# Reading a nanobody interface, side chain by side chain

The target is a copper ABC transporter substrate-binding protein from Enterobacteriaceae, or possibly one domain of it.

Target sequence: MLKHISHGDMNAASDASVQQVIKGTGIVKDIDMNSKKITISHEAIPAVGWPAMTMRFTFVNADDAINALKTGNHVDFSFIQQGNISLLKSINVTQS

Starting nanobody, numbered sequentially rather than by an antibody scheme: QVQLVESGGGLVQAGGSLRLSCAASGFTSNIVMMGWYRQAPGKQRELVAAIYSDGRTKYADFVEGRFTISRGNAKNTVYLQMNSLSVEDTAVYYCATLIRIDPWDNGMYWGQGTQVTVSS

The predicted pose of the binder on its target:
Amino acid sequence: MLKHISHGDMNAASDASVQQVIKGTGIVKDIDMNSKKITISHEAIPAVGWPAMTMRFTFVNADDAINALKTGNHVDFSFIQQGNISLLKSINVTQS
Amino acid sequence: QVQLVESGGGLVQAGGSLRLSCAASGFTSNIVMMGWYRQAPGKQRELVAAIYSDGRTKYADFVEGRFTISRGNAKNTVYLQMNSLSVEDTAVYYCATLIRIDPWDNGMYWGQGTQVTVSS
Repeated sequence: MLKHISHGDMNAASDASVQQVIKGTGIVKDIDMNSKKITISHEAIPAVGWPAMTMRFTFVNADDAINALKTGNHVDFSFIQQGNISLLKSINVTQS
Repeated sequence: QVQLVESGGGLVQAGGSLRLSCAASGFTSNIVMMGWYRQAPGKQRELVAAIYSDGRTKYADFVEGRFTISRGNAKNTVYLQMNSLSVEDTAVYYCATLIRIDPWDNGMYWGQGTQVTVSS
């Protein structure tokens, strides 16, 4: 654990681990607000050994960034792997 | 449903060897990649080695030729032969697989991990 700040930091149950934030880029292919999934056709992500492929990313809350997304958008994003779920931490539309 | 079962972890003296095994079961007809990852206390999980459906392999730089990833005859099984182990290799080792479920859906599935402890 890097520091003892914030009582809302719930790493206590897995205090021996640090979550890797993984970065990617890609094109939004589908937005499913009911299941809370963004499907992204992303470029290779060498840090985790992923080739270029299409993957579903889970979001928790539909914030302004999520609500602004449209199919076809080019995005920069980040995620963590929480169990078998790729949990989206940030996503931003980029201009090309 | 995909399930992964690791085995082969344990305690070993520095300089020693271990062989990890991982068997995937369930919906495994379209495995893109199987890999080994490790996480030491207080550190981020990191890729150790990966093997792809076409047989290509990748290794993290820290492996330095000491580890070899391979697939079993059934293609649902992956092994990690670890030689010349040092205390820095102490970690929980996780097997993971990347599976194409359909043209628009892929999943990364993880085992529960197996502890490797290298004593000096």

Every structure and outcome here is a computed prediction, with nothing measured in a laboratory.

## The CDR3 loop

Trial 1. The binder's Tyr109 rests against target Asn84. What happens when the mutation Tyr109 to Phe removes its hydroxyl?

Result: The ranking hardly moves, and the starting design stays. Phe109 has no steady partner, but the binder settles differently and gains contacts elsewhere, which may compensate.

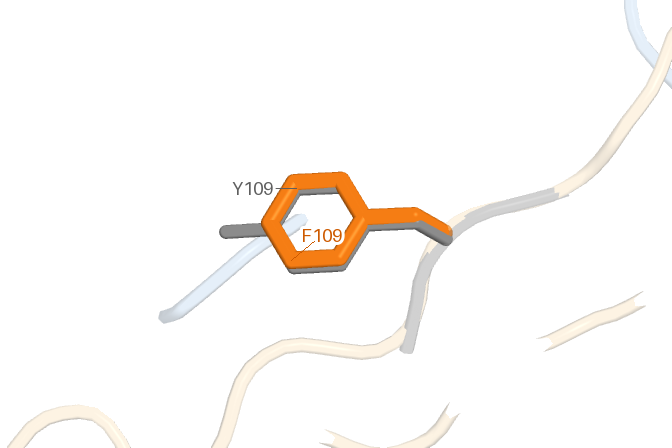
Tyr109 to Phe, with the old binder laid onto the new pose, the old side chain gray and the new one orange; target residues, blue in close-ups, are too distant to appear here. Here and below, any dashes link polar atoms that lie close in one sampled model; the discussion ignores those that don't recur across predictions.

Trial 2. The binder's Leu98 lies against target Trp50 and Met53. How does this hydrophobic patch respond to Leu98 to Phe?

Result: Predicted affinity decreases sharply, and the model cannot place the binder with confidence. A rigid ring may be too bulky for the space that leucine fills.

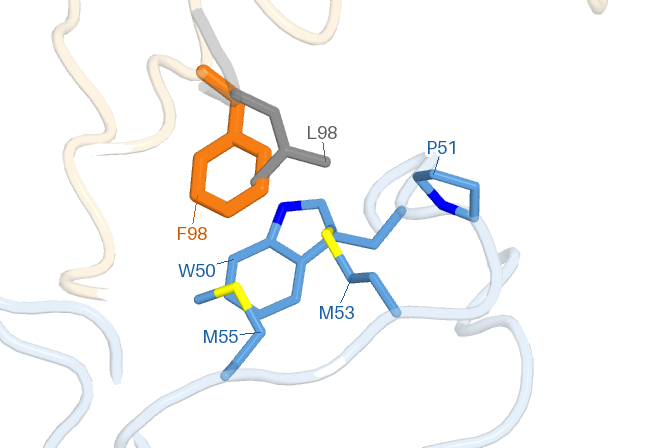
Leu98 to Phe, with target Trp50, Pro51, Met53 and Met55.

Trial 3. The binder's Arg100 only grazes target Met53. What follows from Arg100 to Lys, which keeps the positive charge?

Result: The two rank about equally, so arginine stays. Lysine makes no lasting target contact, suggesting that the light touch on Met53 matters little.

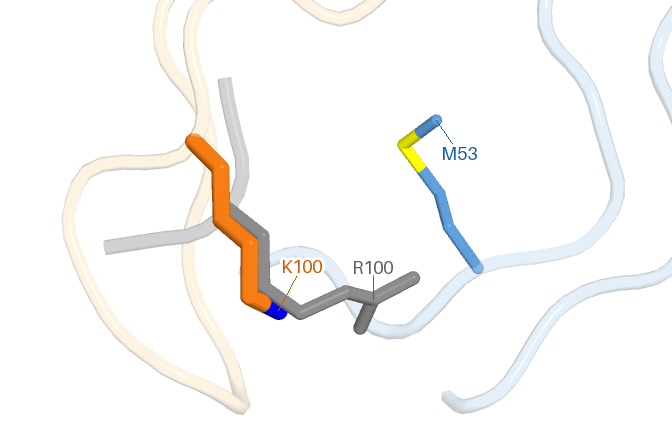
Arg100 to Lys, with target Met53.

Trial 4. The binder's Met108 leans on target Trp50. What does Met108 to Phe do?

Result: It is predicted to improve binding and becomes the best design so far. Phe108 keeps target Trp50, reaches Gln81 and forms a backbone-to-backbone hydrogen bond with Gly83. The binder also moves, trading some contacts for others: its Ile101 meets target Asn84, and its Trp104 pairs backbones with target Arg56. The ring probably fills this site better than flexible methionine.

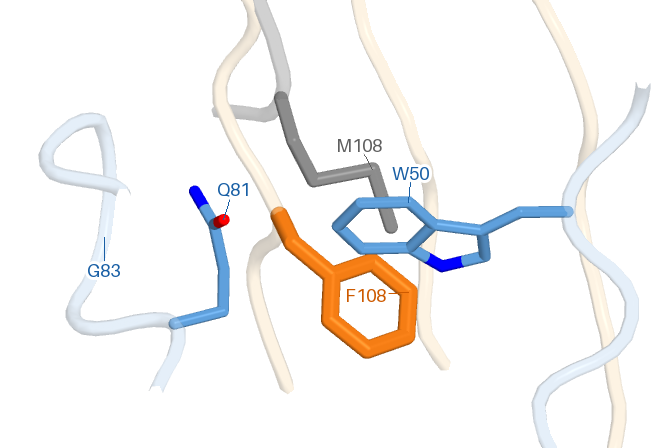
Met108 to Phe, with target Trp50, Gln81 and Gly83.

Trial 5. Next door, the binder's Gly107 brushes target Gly83 and Asn84. What if it acquires a side chain, through Gly107 to Thr?

Result: The variant ranks far lower than the best design so far. Thr107 only skims target Met55 and Asn84, while the binder's Trp104 leaves target Arg56. The loop may need a backbone shape that glycine adopts more easily.

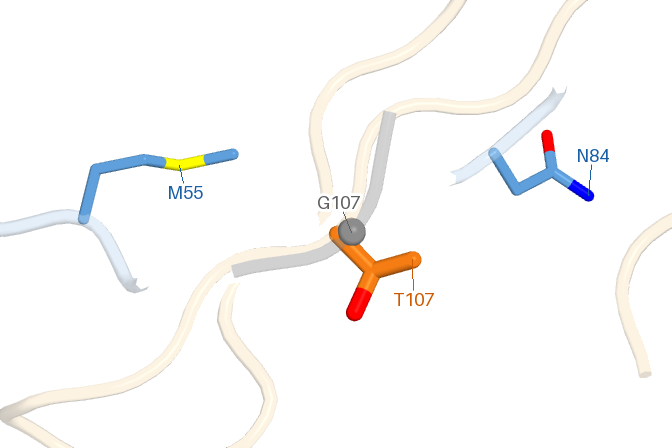
Gly107 to Thr, with target Met55 and Asn84 and the old binder laid onto the new pose.

## CDR1 and the target loop at Gly49 and Pro51

Trial 6. The binder's Met33 lies against target Gly49. What comes of Met33 to Val, still hydrophobic but shorter and branched?

Result: By the model, this design is less likely to bind. Val33 scarcely reaches Gly49, so methionine's length probably matters.

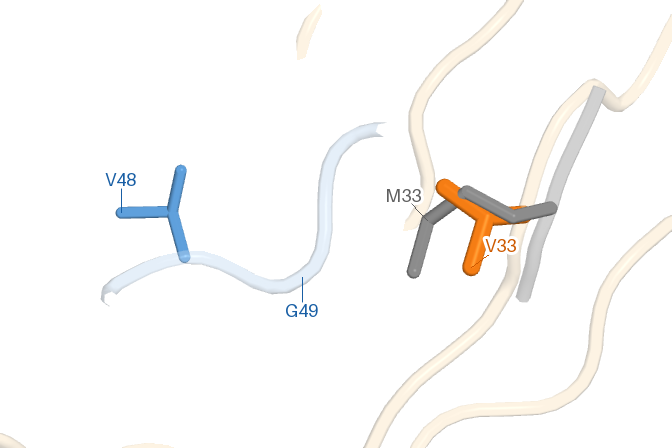
Met33 to Val, with target Val48 and Gly49.

Trial 7. The binder's Val32 sits against target Pro51. How does Val32 to Glu fare?

Result: It underperforms in silico. Glu32 finds no stable partner, and the binder's Tyr52 also loses Pro51 as the pose changes. Proline's nonpolar ring likely offers a carboxylate nothing in return for shedding water.

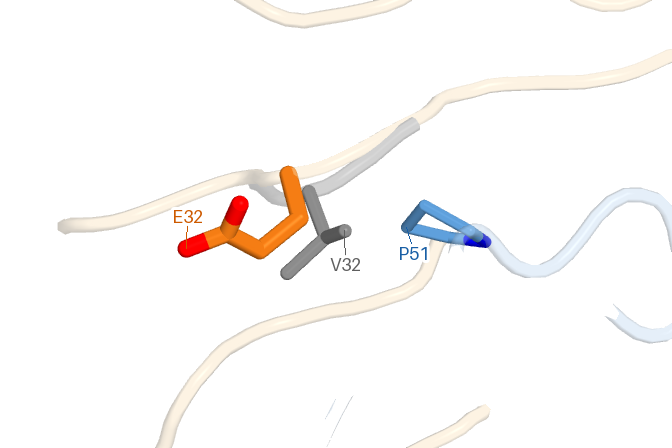
Val32 to Glu, with target Pro51.

## The binder loops along the target's Gly49 to Arg56 stretch

Trial 8. The binder's Trp104 rests on target Arg56, and their backbones share a hydrogen bond. What happens with Trp104 to Asp, a negative charge near that arginine?

Result: Predicted affinity decreases. Asp104 makes only glancing contact with target Thr39, Thr54 and Arg56, and the backbone bond disappears as the binder moves. Nonpolar bulk seems more useful here than an opposite charge.

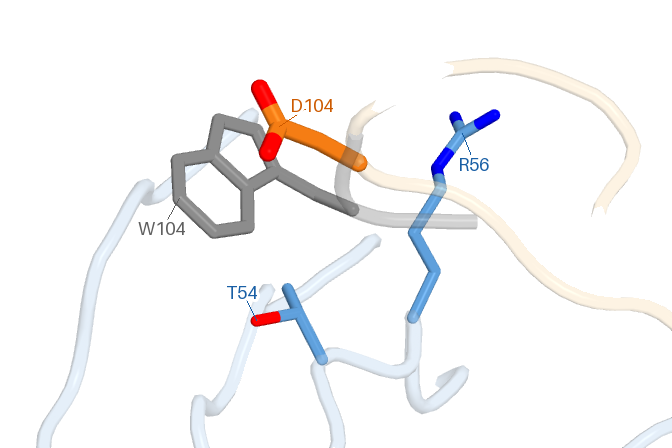
Trp104 to Asp, with target Thr54 and Arg56.

Trial 9. In the best design so far, Arg100 lightly touches target Met53 and Thr54. Does Arg100 to Ser make a difference?

Result: The design ranks lower. Ser100 holds no steady contact, and the binder repositions. The contacts do not explain the loss, though lysine's earlier tolerance suggests a role for length or positive charge.

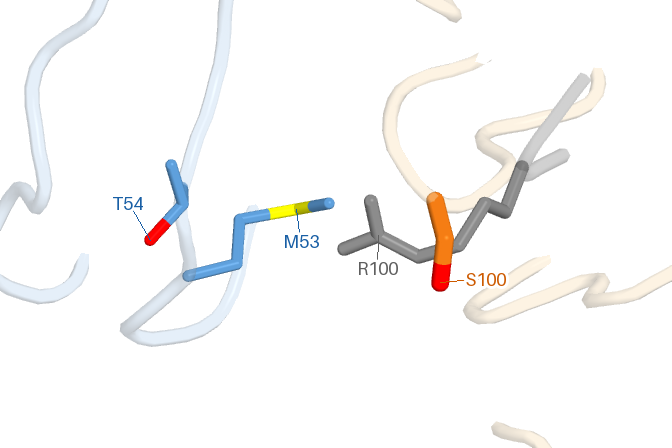
Arg100 to Ser, with target Met53 and Thr54.

Trial 10. The binder's Asp105 forms a salt bridge with target Arg56, while its Phe108 meets target Trp50, Gln81 and Gly83. What do Asp105 to His and Phe108 to Thr do together?

Result: The pair is predicted to impair binding. His105 touches Arg56 and hydrogen-bonds to it. Thr108 meets target Trp50 and Met55 and bonds to the backbone of Asn84. Losing the salt bridge, the phenyl ring or both could be responsible.

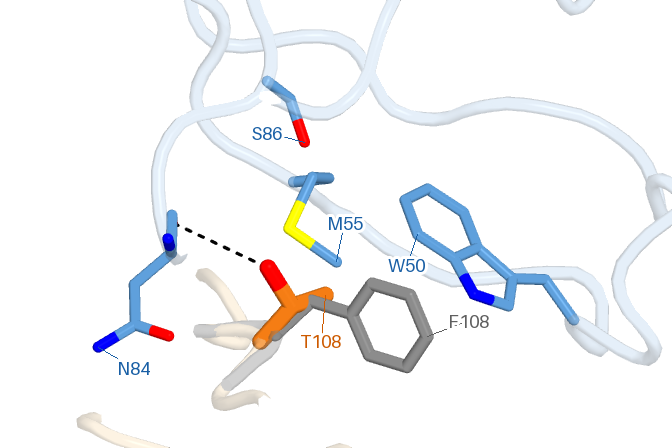
Phe108 to Thr, with target Trp50, Met55, Asn84 and Ser86 and the old binder laid onto the new pose.

Trial 11. Return to the binder's Gly107, in faint contact with target Gly83 and Asn84. What about Gly107 to Ser, a smaller addition than threonine?

Result: Binding is much less likely, by the model. Ser107 has no consistent partner, and the binder's Phe108 loses its backbone bond to target Gly83. Even a small side chain appears to disturb the loop.

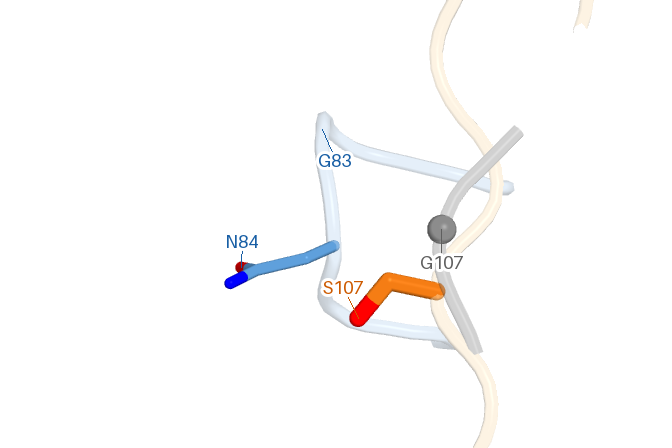
Gly107 to Ser, with target Gly83 and Asn84.

Trial 12. Back in CDR1, Met33 contacts target Gly49. What is the effect of Met33 to Ser, which is small and polar?

Result: Predicted affinity decreases steeply. Ser33 keeps no regular contact, and the binder's Val32 and Tyr52 lose their packing against target Pro51 and Gly49, respectively. Together with valine's result, this suggests that a long nonpolar side chain supports this edge of the interface.

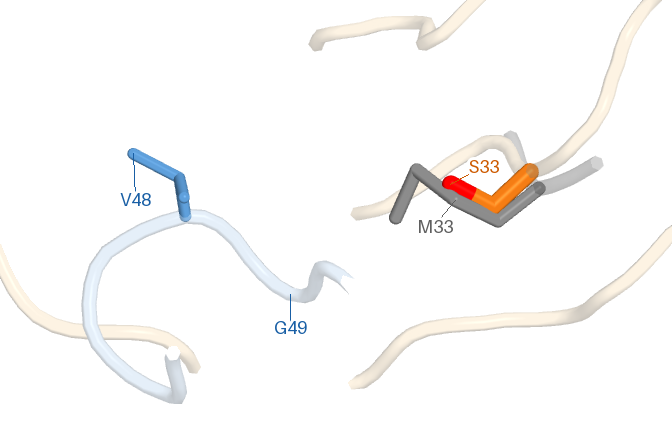
Met33 to Ser, with target Val48 and Gly49.

Trial 13. The binder's Arg100 sits at the fringe of target Met53 and Thr54. How does a hydrophobic replacement, Arg100 to Leu, compare?

Result: It ranks far lower. Leu100 makes no lasting contact, and in the altered pose the binder's Trp104 loses its backbone bond to target Arg56. Across lysine, serine and leucine, only the long, positive side chain substitutes for arginine, perhaps by supporting the loop indirectly.

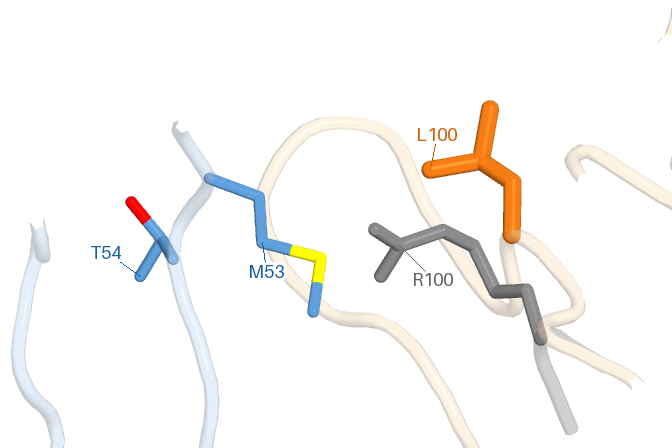
Arg100 to Leu, with target Met53 and Thr54.

## CDR3 between the target's strands and its Gly83 loop

Trial 14. The binder's Leu98 contacts target Trp50 and Met53, and its Asn106 contacts target Met55. What happens with Leu98 to Ile plus Asn106 to Ser?

Result: Predicted binding is essentially unchanged, and neither mutation is kept. Ile98 retains leucine's partners, while Ser106 pairs backbones with target Thr54. Isoleucine plausibly does leucine's job, although opposing effects could be cancelling.

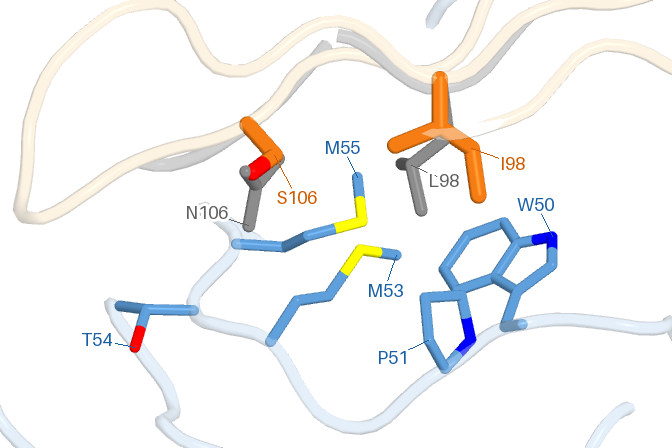
Leu98 to Ile and Asn106 to Ser, with target Trp50, Met53, Thr54 and Met55 and the old binder laid onto the new pose.

Trial 15. The binder's Gly107 still lies just within reach of target Gly83 and Asn84. What does a longer, flexible side chain do in Gly107 to Gln?

Result: The variant underperforms in silico. Gln107 grazes target Met55 and Arg56, and the binder's Val32 and Tyr52 slip off target Pro51. The penalty is milder than for serine or threonine, so it probably reflects glycine's backbone freedom more than size alone.

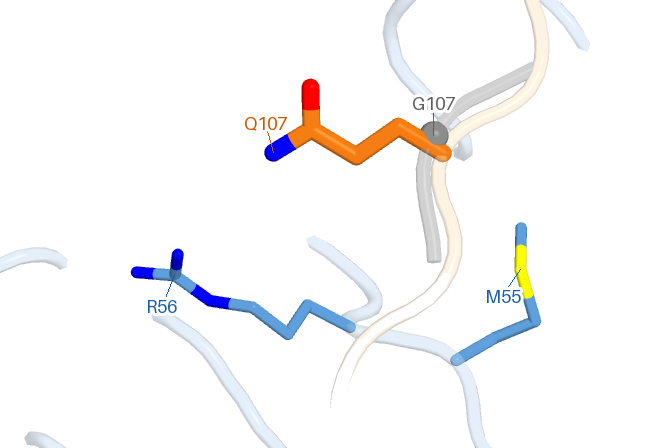
Gly107 to Gln, with target Met55 and Arg56 and the old binder laid onto the new pose.

Trial 16. The binder's Trp104 lies along target Arg56, and its Tyr109 now rests on target Gly83. How do Trp104 to Leu and Tyr109 to His fare together?

Result: Predicted affinity increases, and both mutations enter the best design so far. Leu104 fits against target Thr39, Thr54 and Arg56 and preserves the backbone bond. His109 keeps Gly83 and adds a hydrogen bond to target Asn84. Broader packing, the new polar contact or both may explain the gain, since neither mutation is tested alone.

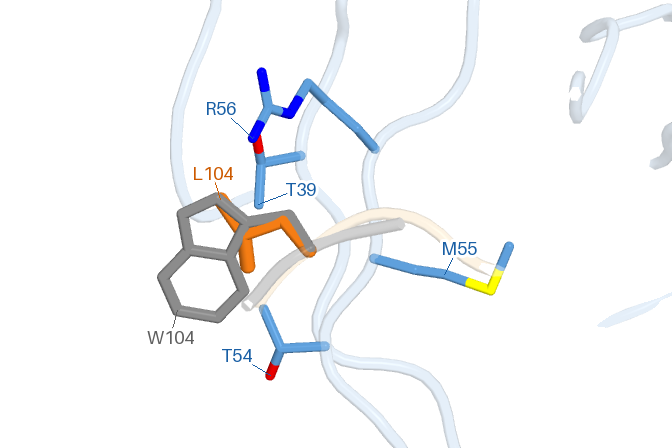
Trp104 to Leu, with target Thr39, Thr54, Met55 and Arg56.

Trial 17. In this new design, the backbone of the binder's Asn106 hydrogen-bonds to target Gln81. What follows from Asn106 to Tyr?

Result: It outperforms the best design so far in silico and is carried forward. Tyr106 retains the bond and also lies against target Met53 and Met55. Methionines pack well with aromatic rings, which likely accounts for the improvement.

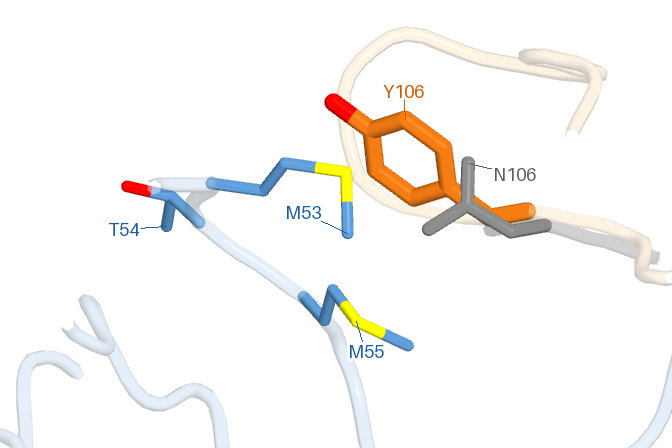
Asn106 to Tyr, with target Met53, Thr54 and Met55.

Trial 18. The binder's Leu98 touches target Trp50 and Met53, and its Ile101 touches target Asn84. What comes of Leu98 to Thr with Ile101 to Met?

Result: The pair is predicted to impair binding severely and is dropped. Met101 keeps Asn84. Thr98 touches and hydrogen-bonds to Trp50 but loses Met53, and the binder shifts along the target's Val48 to Pro51 loop. Reduced hydrophobic contact at position 98 is a plausible cause, though the two mutations cannot be separated.

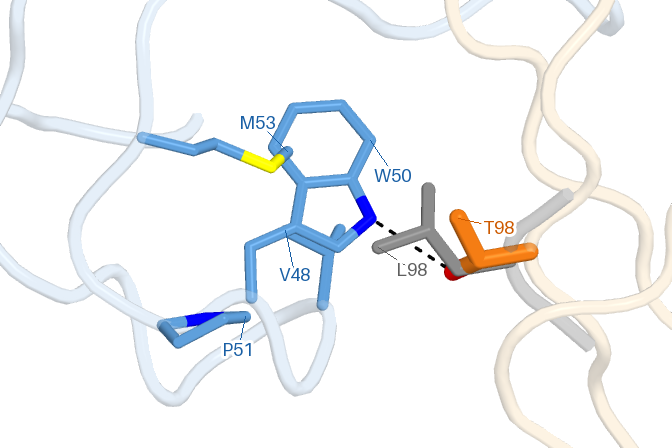
Leu98 to Thr, with target Val48, Trp50, Pro51 and Met53.

## The whole interface

The best design overall comes from trial 17. It carries Trp104 to Leu, Asn106 to Tyr, Met108 to Phe and Tyr109 to His, ranks far higher than the start, and has a confidently predicted interface.

Final sequence: QVQLVESGGGLVQAGGSLRLSCAASGFTSNIVMMGWYRQAPGKQRELVAAIYSDGRTKYADFVEGRFTISRGNAKNTVYLQMNSLSVEDTAVYYCATLIRIDPLDYGFHWGQGTQVTVSS

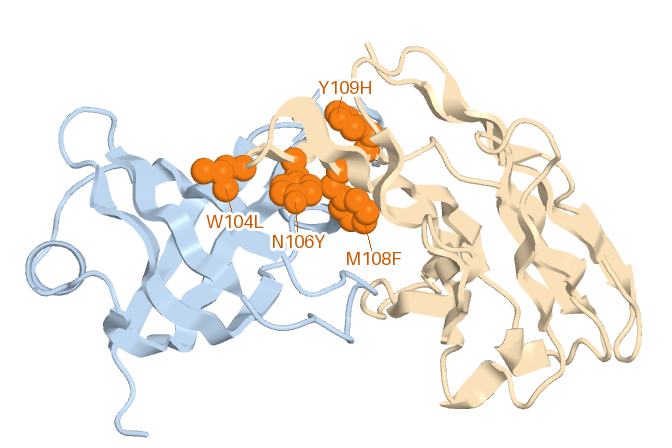
The final complex, with the target pale blue, the binder pale orange and the side chains that differ from the start as orange spheres.

What does this target want from a binder? The predictions favor nonpolar cover over its Trp50, Met53 and Met55, supplied by a medium aliphatic side chain at binder position 98 and aromatic rings at 106 and 108. Around that core, they favor Leu104 against target Thr39, Thr54 and Arg56, Asp105 in a salt bridge with target Arg56, and His109 bonded to target Asn84, although these choices rest on paired mutations.

At the target's Val48 to Pro51 loop, the predictions favor the binder's nonpolar Val32 and long Met33. Its Tyr37, Leu47 and Tyr52 also contact that loop but remain untested.

The changes to avoid in the binder are phenylalanine and possibly threonine at 98, negative charge at 32 or 104, shorter side chains at 33, and uncharged replacements at 100. Position 107 is best left as glycine. Gly107 and Arg100 hardly meet the target, yet replacing them brings some of the largest predicted losses, so a residue with little contact is not necessarily free to change.